Mutating an antibody against a YlxR family protein

The target is a YlxR family protein from Actinomycetes, possibly a single domain of it.

Target sequence: MDPVRTCIGCRSRSPKSSLLRVVSRGSVVVVDDSASMDGRGAWVHPSAECVEKAITRRAFGRALRIAGTADVQNLQNRLNG

Starting antibody Fv: VH: QVQLVQSGAEVKKPGSSVKVSCKASGGSINDFEISWVRQAPGQGLEWMGWIDSLLGIDNYAQKFQGRVIITADESSNTAYMELNSLKSEDTAVYYCAKEGDLIYVGGKLTYIGGLDIWGQGTMVTVSS VL: DIVLTQTPLSLPVSLGDQASISCRSSQSLLTSNGNTWLHWYLQKPGQSPKLLIYKVSNRFSGVPDRFSGSGSGTDFTLKISRVEAEDLGVYFCSQDKDGDTTTFGAGTKLELK

The two are predicted to dock like this:
């Protein structure tokens, strides 16, 4: 059975392989490409729409237990690169 | 139309537990973030905690940590709040409420926050 | 915890009066994305609270335009331009600045003289 995860942007269940795992380092949301980084993780579709929904919903800070505002610039830059 | 319908009034003895149900209709419980809020007679509103059952995320107010358990059951479309080790000070009306989410305002997707839909409340009386 | 202080706690009015209710926060409710996470609720006698205003000044669906919210940072106001009988009850402000916890003001009872 293929593992599924829930996208924190659109709230749809999807195969893990179709999602990005993110973790926090301080207030920064970091992409975990190998899904091997330590700590609490969250999953999001690698799309501008899903990332923007998650940002607007304040989902990154909630899911990753970030105090204050989550810094998503590195994640947003990754989607444009 | 999303609606939240709660279980009926309860009378409990000190030291016991109560579990209040909150059944959703007009949408799936998995699409909602559910908060629990109580109101002692003649008093204000006191937030207890919330759950997002789809993402497996919850949080509790510090005052209630260790005594409150908030859960949800997708198959029955119902959220639950269990409060343990009841004291007379826990006599209150207990509400479930849905957190506001994304809506379109003038063609723009907007997150409203707050608590936009409330259950009817469940009176819990704790007396010896 | 962020403390919300409402004034007055009781506001006697006549129908047709303008009413003004204050909510002051112990810290700014503005977040870096430009949102201010202050909401207003009305609880009519014997009913559950209902959302009136979200994020300072936005009227929730079905809320009449005689209700308006304003303020910034730590100081917020709810105004009712012409009080009607259906407006009587207790008004609460609330905040969810961190997206993870919620606190309420103590409430303001709007009642007939």

The site centres on a helical region running from Glu52 to Ala63, together with Thr6, Ile8, Arg11, Arg65 and Thr69. Numbering is sequential along each chain shown. Antibody residues are marked heavy or light, and unmarked residues are the target's. Every structure and binding outcome here comes from computation rather than experiment. Each mutant is built on the best design so far, the baseline, and compared with it.

Q: Heavy Tyr111 rests against Thr56 and Arg57. Does heavy Y111E cost any binding?

A: No, predicted binding holds, and the baseline stays. The glutamate only grazes the target and heavy Asp101 loses its salt bridge to Arg57, but heavy Leu109 gains contact with Glu52, perhaps compensating.

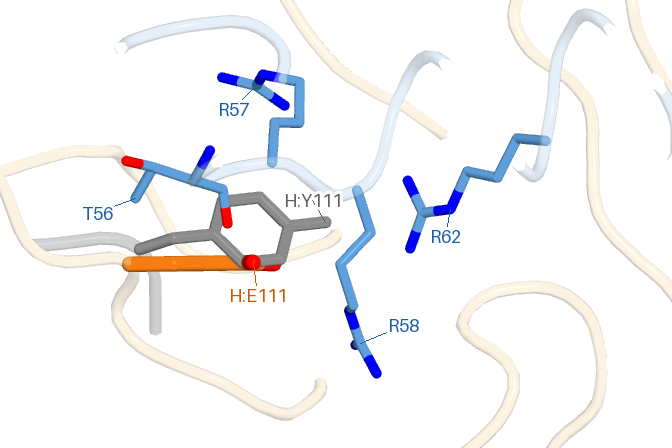
Heavy Y111E is shown with the old side chain gray, the new one orange, and target Thr56, Arg57 and Arg58 blue. Throughout, dashed lines are the polar contacts of just the one model drawn; only those that persist from model to model count as bonds in the text.

Q: Heavy Leu54 lies against Thr6 and Arg11. With heavy L54F, does the antibody hold on any differently?

A: Yes, its predicted hold weakens. No reliable pose emerges, though the ring may be too bulky here.

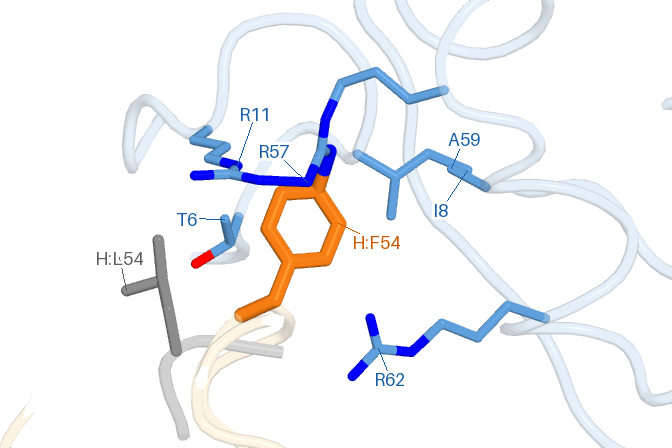
Heavy L54F is shown near Thr6, Ile8 and Arg11.

Q: Heavy Leu54 touches Thr6 and Arg11, heavy Glu99 pairs with Arg62, and light Ser32 hydrogen-bonds to Thr69. Would heavy L54F, heavy E99Y and light S32V together strengthen binding?

A: No, predicted binding stays about the same, and the baseline stands. The pose differs: heavy Phe54 meets Arg57 and Arg62, heavy Tyr99 meets Arg65, and light Val32 touches Arg25. The tie therefore says little about how these residues suit the original pose.

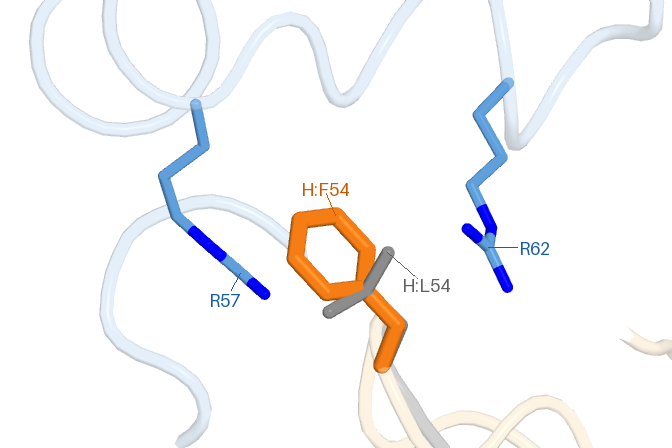
Heavy L54F appears beside Arg57 and Arg62, with the old binder laid onto the new pose.

Q: Heavy Asp52 forms a salt bridge with Arg11, as light Asp96 does with Arg58. Heavy D52E plus light D96Y: good or bad for binding?

A: Bad; predicted binding drops. Without a dependable pose, neither mutation can be singled out.

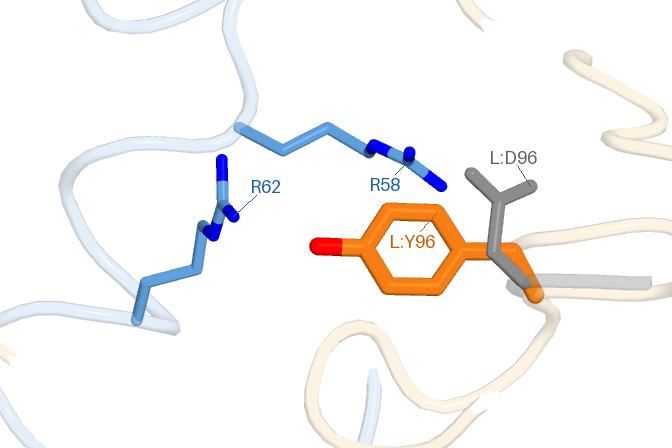
Light D96Y is overlaid on the earlier pose near Arg58 and Arg62.

Q: Heavy Asp31 grazes Arg11, while heavy Leu55 sits against Thr6 and Ile8. Tighter or looser after heavy D31Y and heavy L55G?

A: Looser, by prediction, with an uncertain pose. Glycine may give up useful hydrophobic contact with Ile8, although the tyrosine could also contribute.

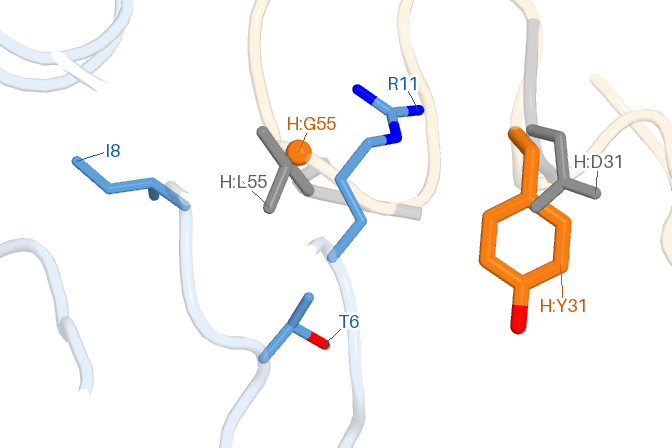
Heavy L55G and heavy D31Y are overlaid on the earlier pose beside Thr6, Ile8 and Arg11.

Q: Heavy Asp31 and heavy Phe32 brush Arg11, and light Asp96 holds Arg58 by a salt bridge and a backbone hydrogen bond. Would heavy D31M, heavy F32Y and light D96V make binding weaker or stronger?

A: Much stronger, as computed, and all three enter the baseline. Both new heavy residues still only brush Arg11, and light Val96 makes no lasting contact. The contacts do not explain the gain, and no single mutation can claim it.

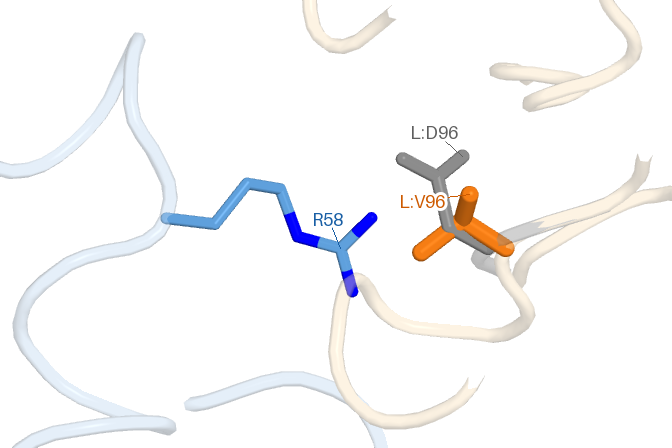
Light D96V is shown beside Arg58.

Q: Heavy Asp52 pairs with Arg11, and heavy Tyr111 covers Thr56 and Arg57. Do heavy D52S and heavy Y111E cost anything?

A: Yes, much predicted binding is lost, and no clear pose remains. Heavy Y111E alone was neutral on the starting design, so the pairing or the changed background may matter.

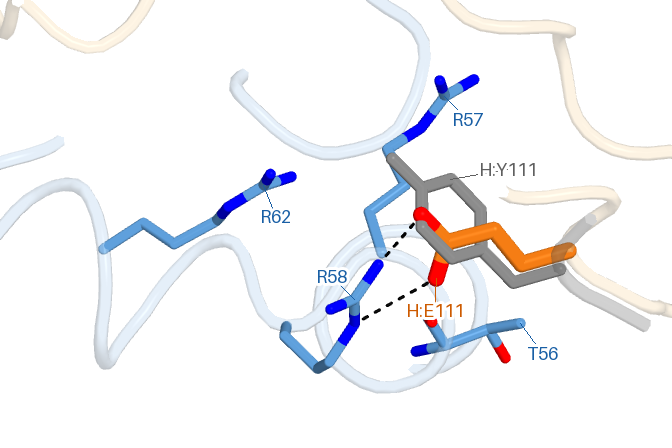
Heavy Y111E appears with Thr56, Arg57, Arg58 and Arg62.

Q: Heavy Asp101 bridges to Arg57, and heavy Leu109 lies along Glu52, Lys53 and Thr56. Do heavy D101N and heavy L109I change the antibody's hold?

A: Yes, the modelled hold is far weaker and the pose unresolved. Losing the charge opposite Arg57 is a plausible cause, as is isoleucine's different branching against the helix.

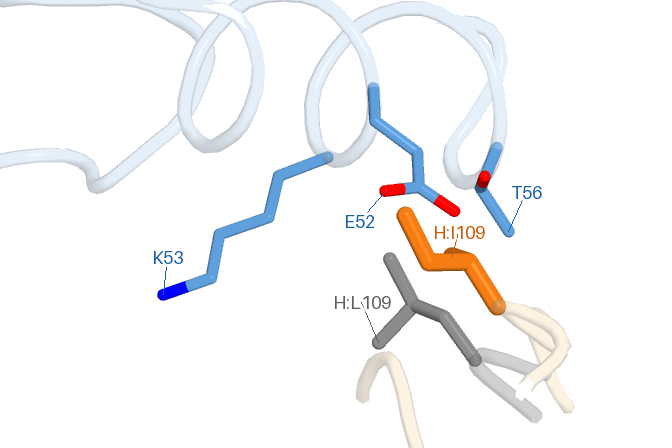
Heavy L109I is placed on the earlier pose beside Glu52, Lys53 and Thr56.

Q: Heavy Leu54 contacts Thr6 and Arg11, and light Trp37, a framework residue, leans on Arg58. With heavy L54K and light W37Y, would binding get stronger?

A: No, it is predicted to weaken sharply, with no trustworthy pose. Lysine may repel Arg11, and tyrosine offers Arg58 a smaller aromatic face.

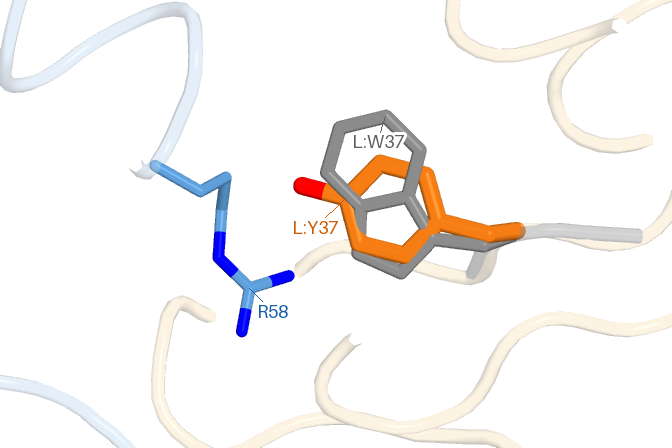
Light W37Y is overlaid on the earlier pose next to Arg58.

Q: Heavy Ile57, in CDR-H2, presses against Arg62. Is heavy I57T a good or bad idea for binding?

A: Bad; computed binding drops. Threonine only skims Arg62 and its surroundings, and heavy Leu55 leaves Thr6, although heavy Met31 settles against Arg11. The smaller, more polar side chain probably covers this patch less well.

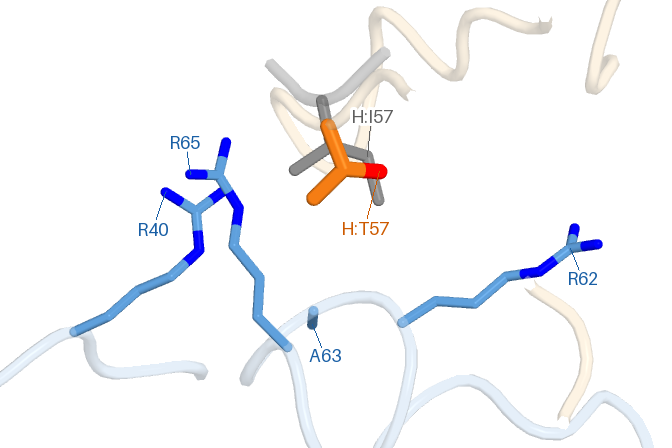
Heavy I57T is shown among Arg40, Arg62, Ala63 and Arg65.

Q: Heavy Asp101 pairs with Arg57, heavy Leu102 nestles against Lys53, Thr56 and Arg57, and light Asp98 touches Gly68. Tighter or looser after heavy D101E, heavy L102R and light D98E?

A: Far looser in the prediction, with no settled pose. Placing arginine beside Lys53 and Arg57 probably causes repulsion, though the longer acids may also fit poorly.

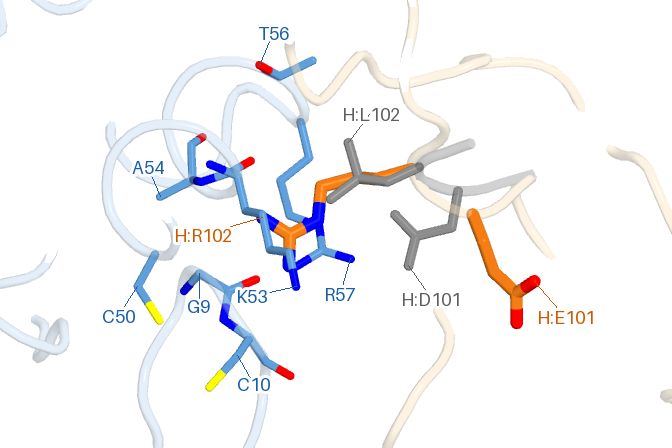
Heavy L102R and heavy D101E are laid onto the earlier pose near Lys53, Thr56 and Arg57.

Q: Light Trp37 lies against Arg58. Would the light W37T mutant bind more weakly or more strongly than the baseline?

A: Far more weakly, by prediction. Threonine makes no consistent contact, heavy Trp50 leaves Arg62 and heavy Leu55 leaves Thr6, though heavy Met31 gains Arg11. Tryptophan's broad ring suits arginine and likely steadies the wider interface.

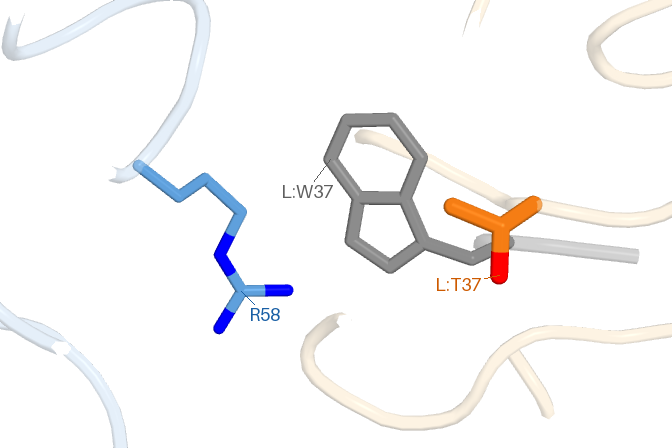
Light W37T is shown with Arg58.

Q: Heavy Leu109 touches Glu52, Lys53 and Thr56, light Ser32 hydrogen-bonds to Thr69, and light Gly99 has a backbone hydrogen bond with Arg62. Do heavy L109P, light S32G and light G99S cost any binding?

A: Yes, predicted binding falls. Proline hardly reaches Thr56 and light Ser99 loses Arg62, while light Gly32 makes a backbone bond with Thr69. The losses seem to outweigh a new salt bridge from heavy Asp58 to Arg65 and contact between light Val96 and Arg58.

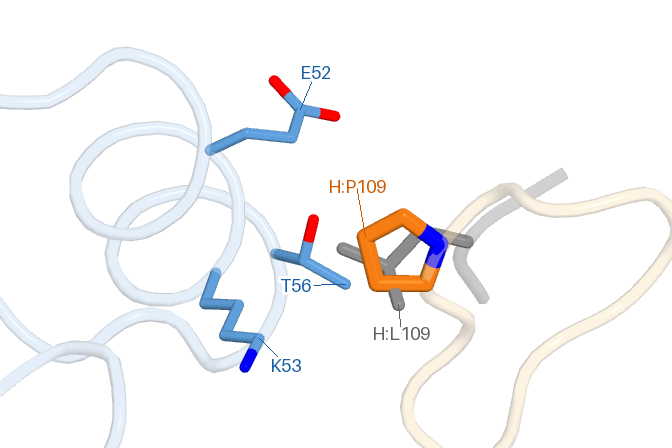
Heavy L109P appears beside Glu52, Lys53 and Thr56.

Q: Light Trp37 rests on Arg58, while light Gly99 hydrogen-bonds to Arg62 and light Asp100 grazes it. With light W37Y, light G99N and light D100G, does the antibody hold on differently?

A: Yes, it is predicted to lose much of its hold, and its placement is uncertain. The smaller ring or a reshaped CDR-L3 backbone could be responsible.

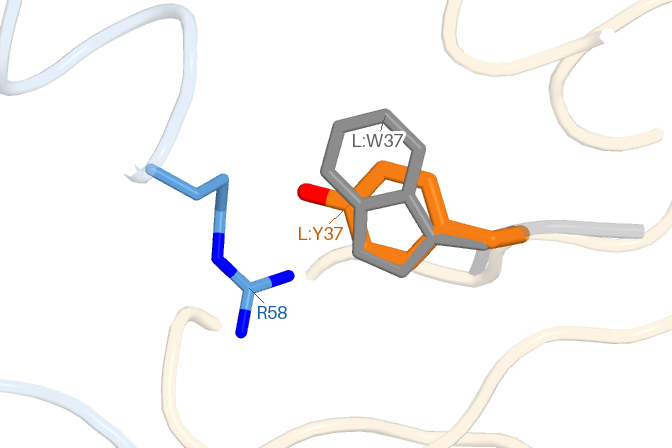
Light W37Y is placed on the earlier pose beside Arg58.

Q: Light Asn33, in CDR-L1, sits against Thr69. If the antibody carried light N33L, would binding strengthen?

A: No, it is expected to weaken greatly. There is no reliable pose to inspect, but asparagine's polar amide may support the loop in a way leucine cannot.

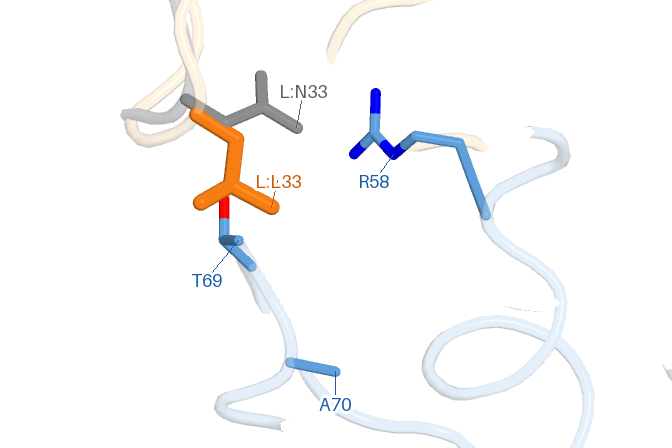
Light N33L is overlaid on the earlier pose near Arg58, Thr69 and Ala70.

Q: Heavy Leu54 contacts Thr6 and Arg11. Heavy L54A: good idea or bad for binding?

A: Good; predicted affinity rises, and the mutation joins the baseline. Alanine makes a backbone hydrogen bond with Thr6, and heavy Met31 closes onto Arg11. A small side chain may let the loop approach more closely, consistent with the loss from phenylalanine alone.

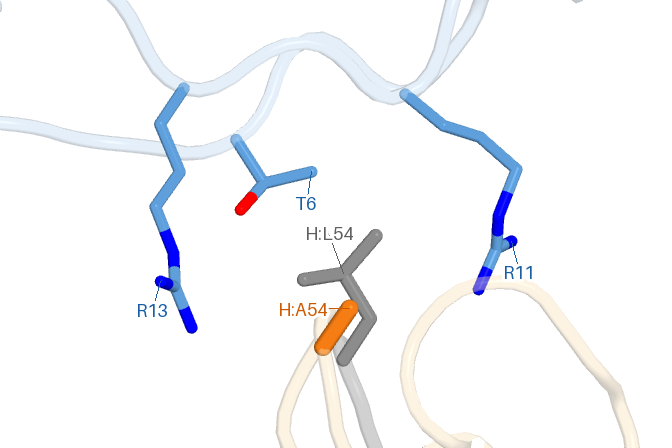
Heavy L54A is shown with Thr6, Arg11 and Arg13.

Q: Heavy Leu55 touches Thr6 and Ile8, heavy Leu109 spans Glu52, Lys53 and Thr56, and light Ser32 hydrogen-bonds to Thr69. Tighter or looser after heavy L55I, heavy L109V and light S32A?

A: Looser, as modelled. Isoleucine keeps only Ile8, valine scarcely reaches the helix, alanine touches Thr69 without the hydrogen bond, and heavy Met31 slips off Arg11. These losses probably add up.

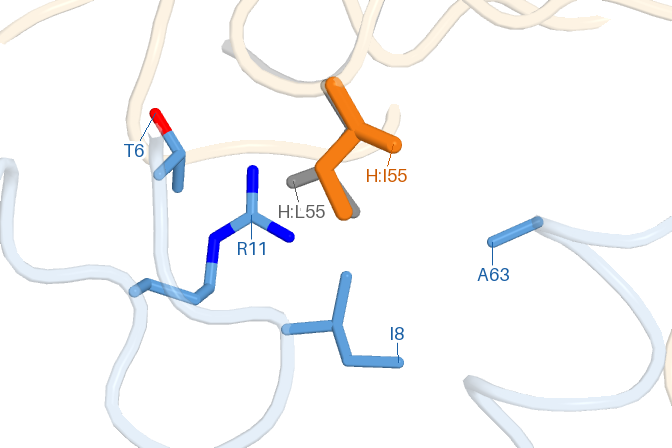
Heavy L55I appears among Thr6, Ile8, Arg11 and Ala63.

Q: Heavy Asp52 bridges to Arg11, and light Asp100 brushes Arg62. Would heavy D52S with light D100T bind more weakly or more strongly?

A: More strongly, by prediction, and both enter the baseline. Neither new residue keeps a stable contact, but heavy Ala54 meets Arg11 and heavy Leu55 trades Thr6 for Ala59 and Arg62. Heavy Asn30 loses its hydrogen bond to Arg11, and heavy Glu33 its bridge to Arg62. Repacking of CDR-H2 may explain the gain. Since heavy D52S fared far worse alongside heavy Y111E, its effect likely depends on context.

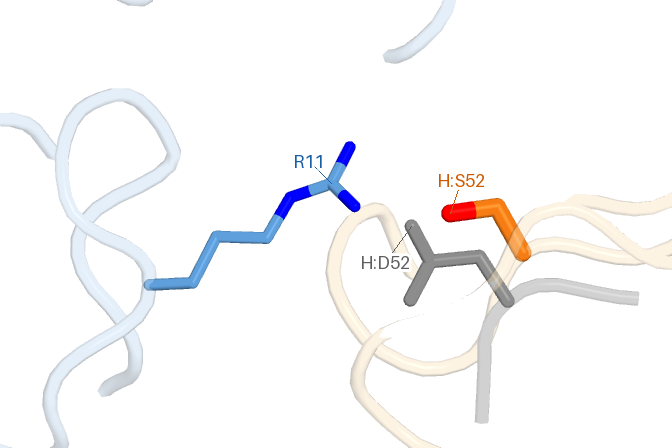
Heavy D52S is shown beside Arg11.

The best design carries heavy D31M, F32Y, D52S and L54A with light D96V and D100T. It has a confidently modelled interface and is predicted to bind far better than the start.

Final sequence: VH: QVQLVQSGAEVKKPGSSVKVSCKASGGSINMYEISWVRQAPGQGLEWMGWISSALGIDNYAQKFQGRVIITADESSNTAYMELNSLKSEDTAVYYCAKEGDLIYVGGKLTYIGGLDIWGQGTMVTVSS VL: DIVLTQTPLSLPVSLGDQASISCRSSQSLLTSNGNTWLHWYLQKPGQSPKLLIYKVSNRFSGVPDRFSGSGSGTDFTLKISRVEAEDLGVYFCSQVKDGTTTTFGAGTKLELK

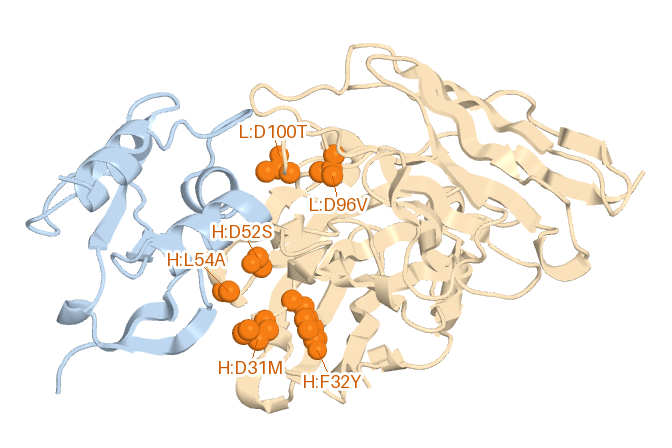
The final complex shows the target in pale blue, the binder in pale orange, and side chains that differ from the start as orange spheres.

On this arginine-rich site, the predictions favor well-placed acids: heavy Glu33 facing Arg11, heavy Asp58 facing Arg65, heavy Glu99 facing Arg62, and heavy Asp101 facing Arg57. Not every salt bridge is needed, since those of heavy Asp52 and light Asp96 disappear in improved mutants.

They also favor aromatic rings against arginines, most clearly light Trp37 on Arg58, with heavy Trp50 on Arg62 and the less clearly needed heavy Tyr111 on Arg57. Heavy Leu55, Ile57, Leu102 and Leu109 supply hydrophobic packing, while heavy position 54 does best small. Light Ser32 and Asn33 are best left polar, and CDR-L3 contributes backbone hydrogen bonds with Arg58 and Arg62.

Single mutations argue against phenylalanine at heavy 54, threonine at heavy 57 or light 37, and leucine at light 33. Less directly, the combined mutants suggest avoiding added positive charge near the target's basic residues, trimming the interface leucines, or replacing light Gly99.